Antibody Fv design against the cobalamin biosynthesis protein CbiX

Target, bacterial CbiX: MRTHSKIAIILVDHGSQHAEANDMLVEVARLVKTQAGGAIVEHAHMELAEPTVEQAFEACLAKGAEHVAVLPYFLAPGRHSTVDIPRLAAEAAGKFPGITYTVTEPLGIDWRMIDLVLRRVDEALAPEASRR

Starting Fv, numbered sequentially along each chain: VH: QVQLQQSDAELVKPGASVKISCKASGYNFTNHLMHWAKQKPEQGLEWIGYIFPGDGTTKYNEKFKGKATLTADKSSSTAYMQLNSLTSEDSAVYFCKRDQPGHWGQGTTLTVSS VL: DIQMTQSPASLSVSVGETVTITCRASENIRLALAWYQQKQGKSPQLLVYAASKLADGVPSRFSGSGSGTQYSLKINSLQSEDFGSYYCQHGLNSRETFGGGTRLEIK

Computed backbone of the complex, before any changes:
């Protein structure tokens, strides 16, 4: 149980050649860490940018993690979230034979996502003067 | 609970092939690497390779390329290792091992004898 | 491929003694090192991972240390159940390379 495990989170997206896109995941990770009370939270990219999934696993272990939850930062299930990221996680974890890990579902359907959709629509429909 | 049940011991003649099975239960078979290792009597452990059952990706120790072939059947949660062109040097105990957390099968003894 | 050199190959000691087993890697493996115990006729069992972290249920008399290319397993105050073989193993790049092993026997 909890007395014997320290859990870390790795958020994984595809990665981009554009730094601004990659920087968004960094900010998401920071916010997740804050909301989780200062837990170990890392980000990673499948390709095109560092850190890689392996580098993020190593960072988690250096910070004392004993279990790693890998979250595919994707809206829907697909090959990346159901096959590629699980394989990358398995290969990264192999570096440290005793570490345990879980790959979560992607973001998918959740009331909070629906609320965000409606909020974005409302923002776009608001008169331009009132958006300032 | 995680269990890896390997097939029974085999006694085979030189030149034959053998297929050793490793049936997994108690976890998501497609999300973990399955490793294989060889141990000759009174000797150390030698890594053969792994398979990722989710997509069939394999990686081999160069020494075992051409000797060993790793496959997996997702529907039966069973990993397989085929050894070809057997010689007395292939006589050993062979283990399957799930990656993290690591769990080992009980071992399958292969005896190659004329 | 990264080679692991483990020493000593065998060691004869008495219950209650303290022993140290070492592994040297042919290049820096950045703490990606595990230690296994194997009793005769049994499968290996994980003792230590990430060079120094004890696996669940492993007694505190076992400890791992090291960095870079040099790593050690220390067993304090040996118990009768500690006799058997010990192996180091690196996991860098998803390869598993084992050291040659150390046979720990009763003096």
């Amino acid at each position: 149980m909890r007395t014997h495990s320290k859990i870390a989170i790795i958020l994984v997206d595809h990665g981009s050649q554009h730094a601004e896109a990659n920087d968004m995941l960094v900010e998401v990770a920071r916010l997740v860490k804050t909301q989780a009370g200062g837990a170990i939270v890392e980000h990673a990219h499948m390709e095109l940018a560092e850190p890689t999934v392996e580098q993020a696993f190593e960072a988690c272990l250096a910070k004392g993690a004993e279990h790693v939850a890998v979250l595919p930062y994707f809206l829907a299930p697909g090959r990346h979230s159901t096959v590629d990221i699980p394989r990358l996680a398995a290969e990264a974890a192999g570096k440290f034979p005793g570490i345990t890990y879980t790959v979560t579902e992607p973001l998918g359907i959740d009331w909070r996502m629906i609320d965000l959709v409606l909020r974005r629509v409302d923002e776009a429909l608001a008169p331009e003067a009132s958006r300032r | 609970q995680v269990q890896l049940q390997q097939s029974d011991a085999e006694l085979v003649k030189p030149g034959a092939s053998v297929k050793i099975s490793c049936k997994a239960s108690g976890y998501n078979f497609t999300n973990h690497l399955m490793h294989w290792a060889k141990q000759k009597p009174e000797q150390g452990l030698e890594w053969i390779g792994y398979i990722f059952p989710g997509d069939g990706t394999t990686k081999y120790n160069e020494k075992f390329k051409g000797k060993a072939t790793l496959t997996a059947d997702k529907s039966s949660s069973t990993a397989y290792m085929q050894l070809n062109s057997l010689t007395s040097e292939d006589s050993a105990v062979y283990f399957c091992k799930r990656d993290q957390p690591g769990h080992w099968g009980q071992g399958t003894t292969l005896t190659v004898s004329s | 491929d990264i080679q692991m050199t483990q020493s000593p190959a065998s060691l004869s000691v008495s219950v209650g003694e303290t022993v140290t087993i070492t592994c040297r890697a042919s290049e820096n493996i950045r703490l990606a090192l595990a230690w296994y115990q194997q009793k005769q006729g049994k499968s290996p069992q994980l003792l230590v991972y990430a060079a120094s972290k004890l696996a669940d249920g492993v007694p505190s008399r076992f400890s791992g240390s090291g960095s870079g290319t040099q790593y050690s397993l220390k067993i304090n105050s040996l118990q009768s159940e500690d006799f058997g073989s010990y192996y180091c193993q690196h996991g860098l790049n998803s390869r598993e390379t084992f050291g040659g092993g150390t046979r720990l026997e009763i003096k």

All structures here, and all verdicts on whether a change helps or harms binding, are computed rather than measured.

1. Does heavy-chain Y50L + T57N strengthen the starting design's hold on the target? No, predicted binding gets far weaker. In CDR-H2, Y50 hydrogen-bonds to target E91 and T57 rests against target R87, both on one helix. The candidate has no reliably modelled complex. Leucine cannot replace the tyrosine hydroxyl, a plausible cost, but the two changes are not separated.

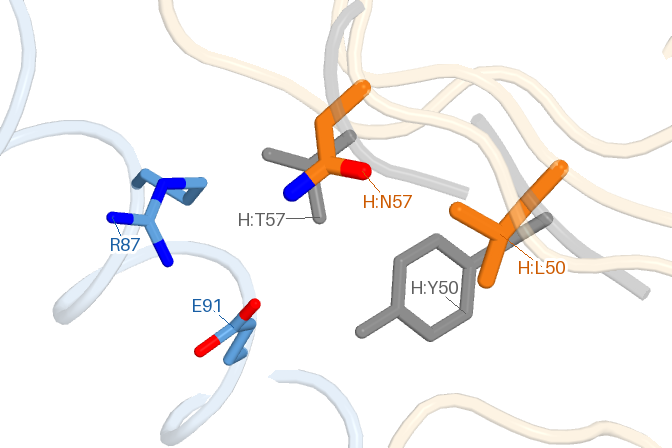
Heavy-chain Y50L and T57N near target R87 and E91, with old side chains gray, new ones orange and target residues blue. Here and below, any dashes link polar atoms that lie close in one sampled model; a bond that most other predictions lack is treated as absent in the text.

2. Would heavy-chain N31S + light-chain K53R bind better or worse than the starting design? Neither; the prediction is about the same. In CDR-H1, S31 keeps the hydrogen bond to target Y101, which uses the binder's backbone. In CDR-L2, K53 only grazes target G64 and A65, whereas R53 hydrogen-bonds to the backbone of target L61 and A65. The added bonds bring no net gain, and neither change is kept.

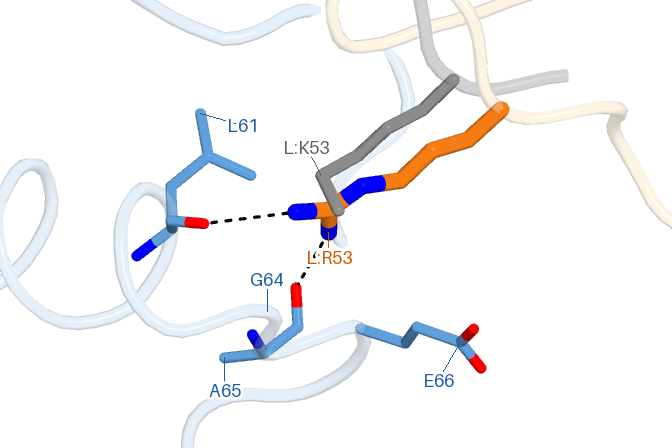
Light-chain K53R beside target L61, G64, A65 and E66.

3. Is heavy-chain L33V + light-chain G91A predicted to be the better binder? No, it is predicted far worse, with no dependable placement on the target. L33 in CDR-H1 covers target A90 and E91, while G91 in CDR-L3 skims target G94 and K95. The shorter valine may fail to reach the helix, or alanine may crowd its end; this candidate cannot tell us which.

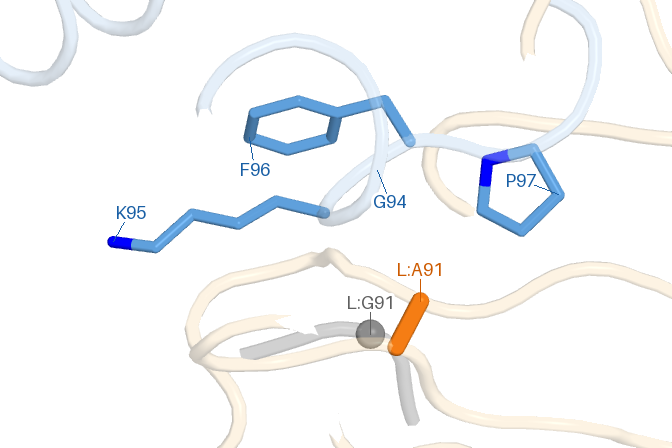
Light-chain G91A beside target G94, K95, F96 and P97.

4. Does heavy-chain H32Y + Q100F favour or disfavour binding? It strongly disfavours predicted binding. H32 lies against target Y101 and hydrogen-bonds to it. Q100 in CDR-H3 nestles among target A93, P97, I99 and Y101, bonding to the backbone of G98. The new arrangement is too uncertain to read, but phenylalanine brings bulk and no polar group to a site with available backbone, a likely mismatch.

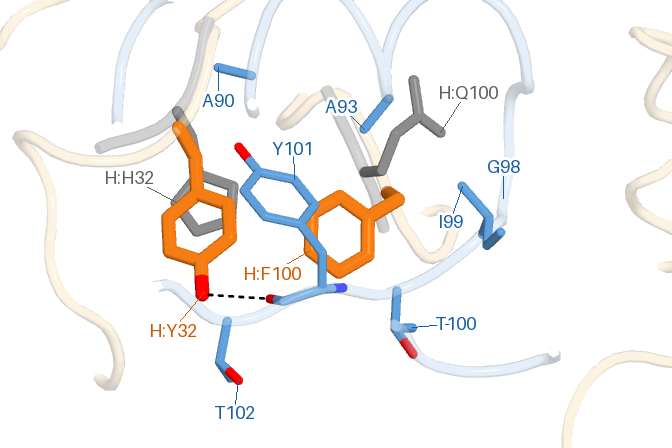
Heavy-chain Q100F and H32Y near target A90, A93 and G98 through T102.

5. If light-chain A32S + L92W were built, would it beat the starting design? Most likely yes, according to the prediction. In CDR-L1, A32 touches target F96, whereas S32 hydrogen-bonds to the backbone of target K95. In CDR-L3, L92 meets only K95, while the broader W92 spreads over target E58, K95 and F96 and bonds to K95 through its own backbone. Better coverage of this helix end probably helps. Both changes are kept, making this the current lead.

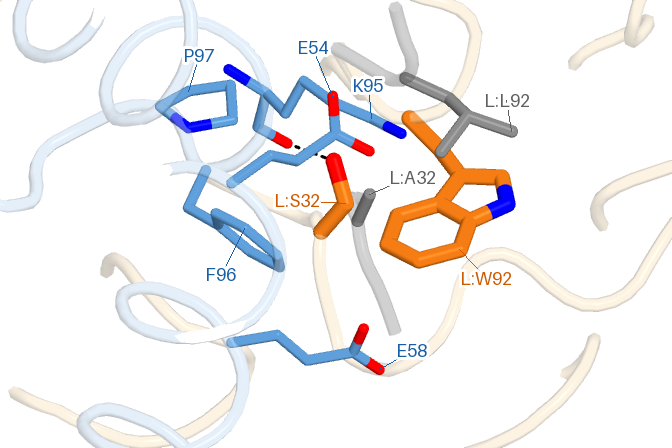
Light-chain L92W and A32S near target E54, E58, K95, F96 and P97.

6. Does light-chain R30F + G91R tighten the current lead's grip? No, binding is predicted to weaken greatly, and no trustworthy complex emerges. Phenylalanine cannot make the salt bridge from R30 in CDR-L1 to target E58. Arginine at 91 puts a long, positive side chain where glycine sits close to target G94, K95 and P97. Either could be responsible.

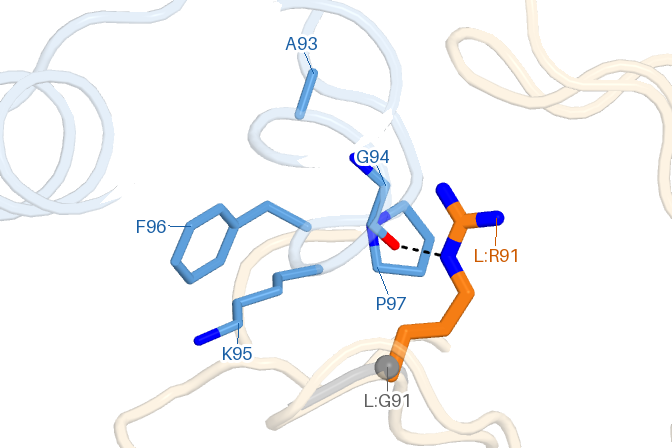
Light-chain G91R near target A93 through P97.

7. Would heavy-chain Q100P + light-chain S32A + W92Y bind better or worse than the current lead? Worse, as modelled. P100 still fits against target A93, P97, I99 and Y101, but loses glutamine's hydrogen bonds to the backbone of G98 and I99. A32 and Y92 touch target K95 without bonding to it, and Y92 misses E58 and F96. Heavy-chain G102 gains a backbone bond to target P97, apparently too little compensation.

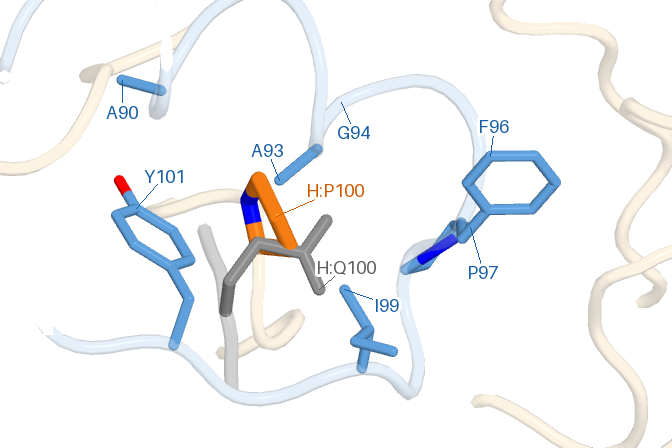
Heavy-chain Q100P among target A93, G94, P97, I99 and Y101.

8. Is heavy-chain F52W + light-chain Y49V + G91R the better binder by prediction? No, it is far worse, and its position on the target is unresolved. F52 in CDR-H2 lies across target P86, R87 and A90, where tryptophan may be too large. Valine shortens framework Y49, which covers target G98 and I99. G91R again accompanies a severe loss, making it a suspect, though it is not tested alone.

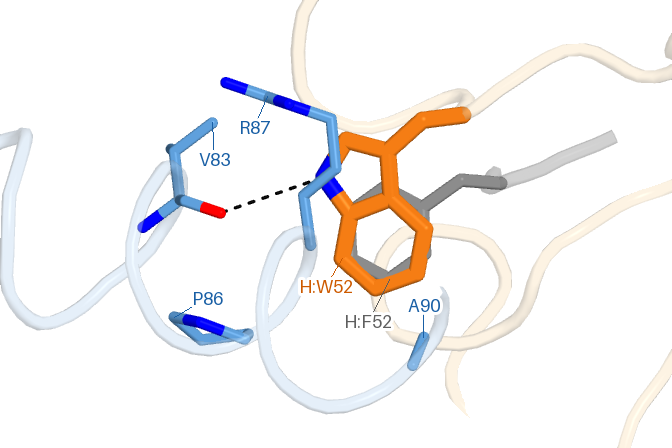
Heavy-chain F52W beside target V83, P86, R87 and A90.

9. Does heavy-chain Q100N + G102D favour or disfavour binding? It favours predicted binding. Glutamine bonds to the backbone of target G98 and I99, whereas the shorter N100 bonds to that of A93, F96, P97 and I99. Its amide seems well matched to the turn leaving the helix. D102, also in CDR-H3, adds a backbone-to-backbone bond with target P97, although light-chain W92 loses its bond to target K95. The pair passes into the current lead.

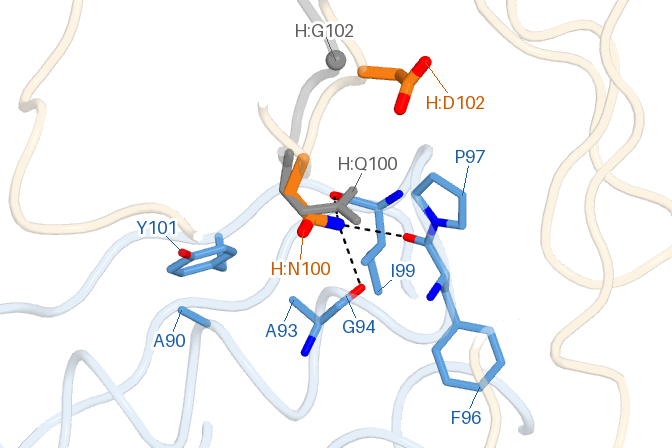
Heavy-chain Q100N and G102D near target A93, F96, P97, I99 and Y101.

10. Once built, would heavy-chain T57Y + light-chain K53R beat the current lead? Probably not; they are predicted to be even. Y57 leans on target R87 just as threonine does, so its ring finds no new partner. R53 again trades light contact for bonds to the backbone of target L61 and A65 without a net benefit. The current lead stands.

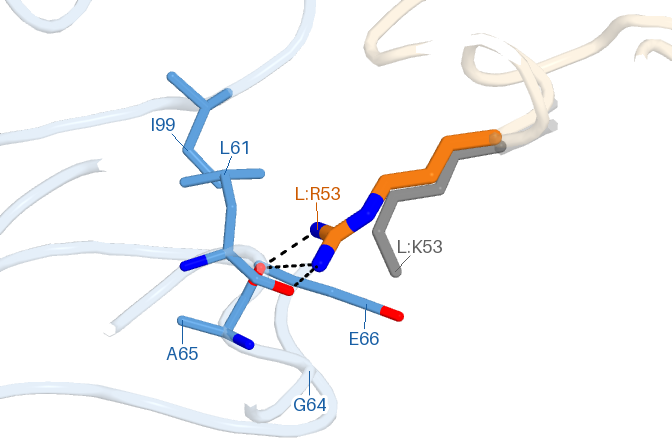
Light-chain K53R near target L61, G64, A65, E66 and I99.

11. Does light-chain R30W + S32N + E96D strengthen binding? No, the computed binding is weaker. In the current lead, R30 only brushes target E58 and F96, and E96 in CDR-L3 brushes target G94; neither replacement keeps a lasting contact. N32 loses serine's bond to the backbone of target K95. That is the clearest loss, suggesting that being polar is not enough at this position.

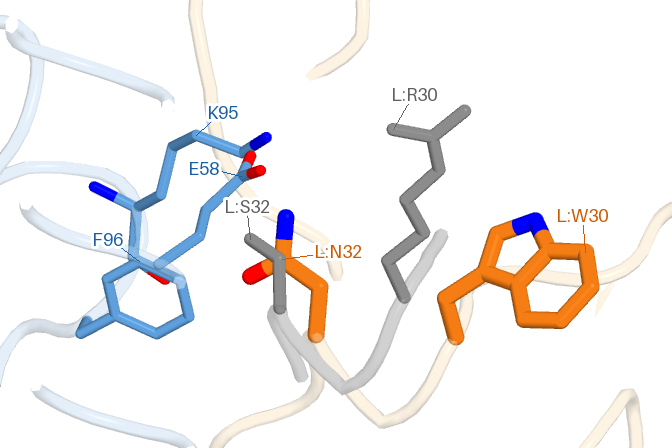
Light-chain S32N and R30W near target E58, K95 and F96.

12. Would heavy-chain T57W + light-chain S32D + A50W bind better or worse than the current lead? The prediction is worse. W57 still meets only target R87, while W50 in CDR-L2 extends alanine's contact with target L61 to E58 and F96. D32 touches target K95 but loses the backbone bond, perhaps because a carboxylate cannot donate hydrogen as serine does. More contact area does not rescue this combination.

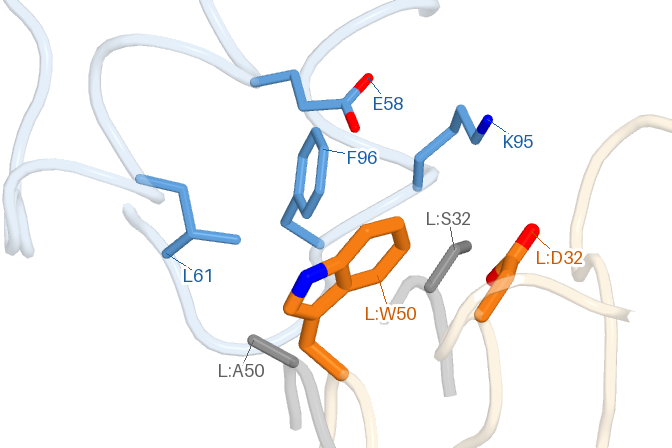
Light-chain A50W and S32D near target E58, L61, K95 and F96.

13. Is light-chain Y49L + G91A predicted to be the better binder? No, it is predicted comparable and is not kept. L49 retains target G98 but gives up F96 and I99. A91 settles against target K95 and P97, and light-chain W92 regains its bond to K95, so gains and losses may cancel. Alanine fits here, which shifts suspicion in candidate 3 toward heavy-chain L33V, though the backgrounds differ.

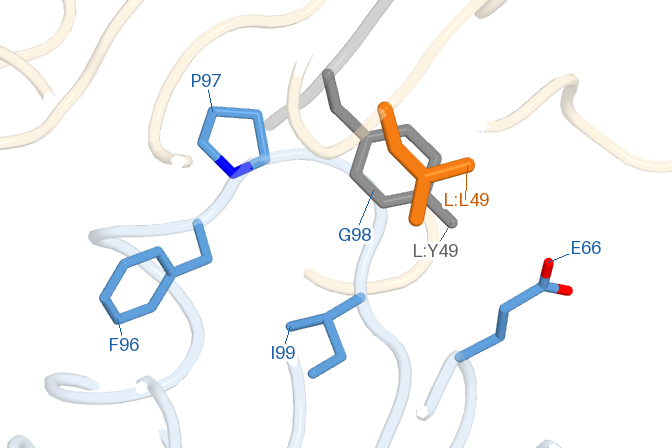
Light-chain Y49L beside target E66 and F96 through I99.

14. Does heavy-chain N31R + D99Q + light-chain K53R favour or disfavour binding? The prediction is that it favours binding. R31 keeps the backbone bond to target Y101 and also reaches P86. In CDR-H3, D99 merely grazes target G94 and P97, whereas the neutral Q99 bonds to the backbone of A90. R53 bonds to the backbone of target L61 and A65 as before. Since K53R brings no gain in candidates 2 and 10, the heavy-chain changes probably matter more. All three join the current lead.

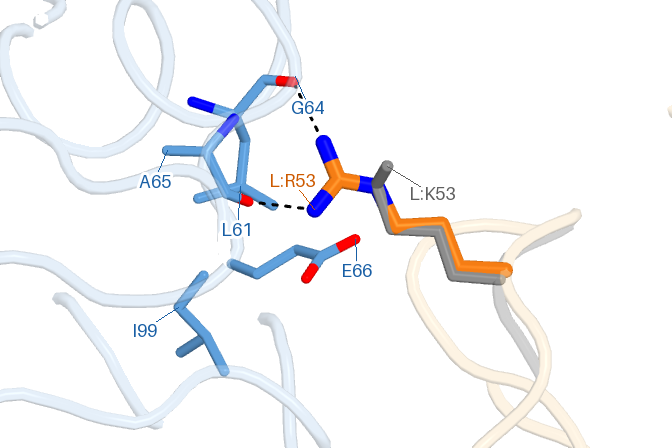
Light-chain K53R with target L61, G64, A65, E66 and I99.

15. Supposing heavy-chain F52L + T57W + N100Y were built, would it beat the current lead? Probably not; it is predicted to fall far short, with no credible bound arrangement. L52 removes the ring over target P86, R87 and A90, and Y100 replaces the compact amide bonded to the target's turn. W57 still allows a complex in candidate 12, so the other two are likelier causes.

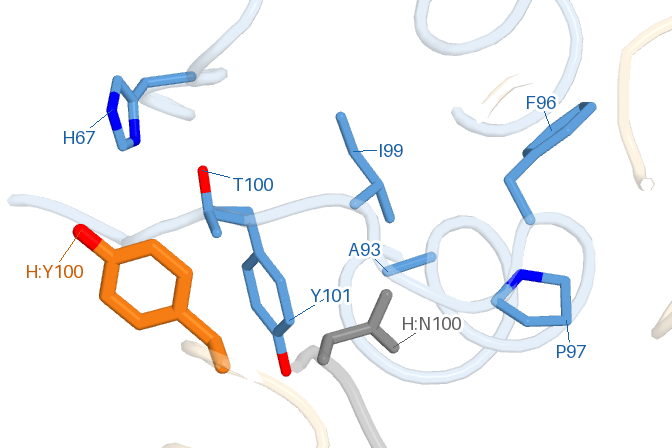
Heavy-chain N100Y near target H67, A93, F96, P97 and I99 through Y101.

16. Does heavy-chain L33M + F52Y strengthen the hold on the target? No, modelled binding gets weaker. M33 still meets target A90 and E91, and Y52 still meets P86, R87 and A90. However, the unchanged heavy-chain Y50 loses its contact and hydrogen bond with target E91. These conservative changes may cost binding by displacing a neighbour.

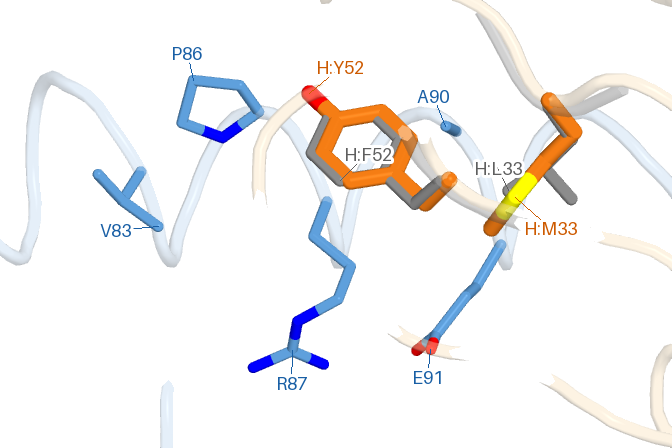
Heavy-chain F52Y and L33M beside target V83, P86, R87, A90 and E91.

The best design is candidate 14, predicted to bind far better than the start, with a confidently modelled interface. It carries heavy-chain N31R + D99Q + Q100N + G102D and light-chain A32S + K53R + L92W.

Final Fv: VH: QVQLQQSDAELVKPGASVKISCKASGYNFTRHLMHWAKQKPEQGLEWIGYIFPGDGTTKYNEKFKGKATLTADKSSSTAYMQLNSLTSEDSAVYFCKRQNPDHWGQGTTLTVSS VL: DIQMTQSPASLSVSVGETVTITCRASENIRLSLAWYQQKQGKSPQLLVYAASRLADGVPSRFSGSGSGTQYSLKINSLQSEDFGSYYCQHGWNSRETFGGGTRLEIK

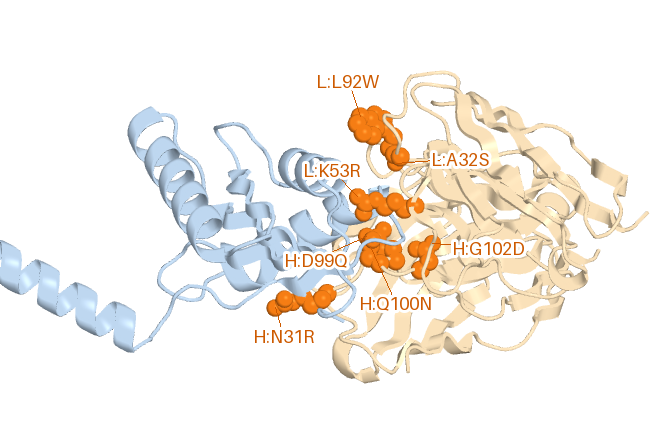
The final complex, with the target pale blue, the binder pale orange and side chains that differ from the start as orange spheres.

Against CbiX, the predictions favour close cover of the helix from target V83 to K95 and hydrogen bonds to the backbone of the turn that follows. Along the helix, they favour keeping heavy-chain L33 and F52 for nonpolar contact, Y50 for its bond to target E91, and D55 for its salt bridge to target R87. Around the helix end and turn, they favour neutral hydrogen-bonding side chains of the right length: heavy-chain Q99 and N100 and light-chain S32. Light-chain W92 covers target K95 and Y49 covers F96 to G98, while arginines at heavy-chain 31 and light-chain 30 and 53 reach the edges.

The predictions disfavour candidates with an aromatic residue or proline at heavy-chain 100, replacements of heavy-chain 33, 50 or 52, arginine at light-chain 91, or loss of serine at light-chain 32. Extra bulk at heavy-chain 57 shows no benefit. Because every candidate combines changes, these single-position preferences remain inferences.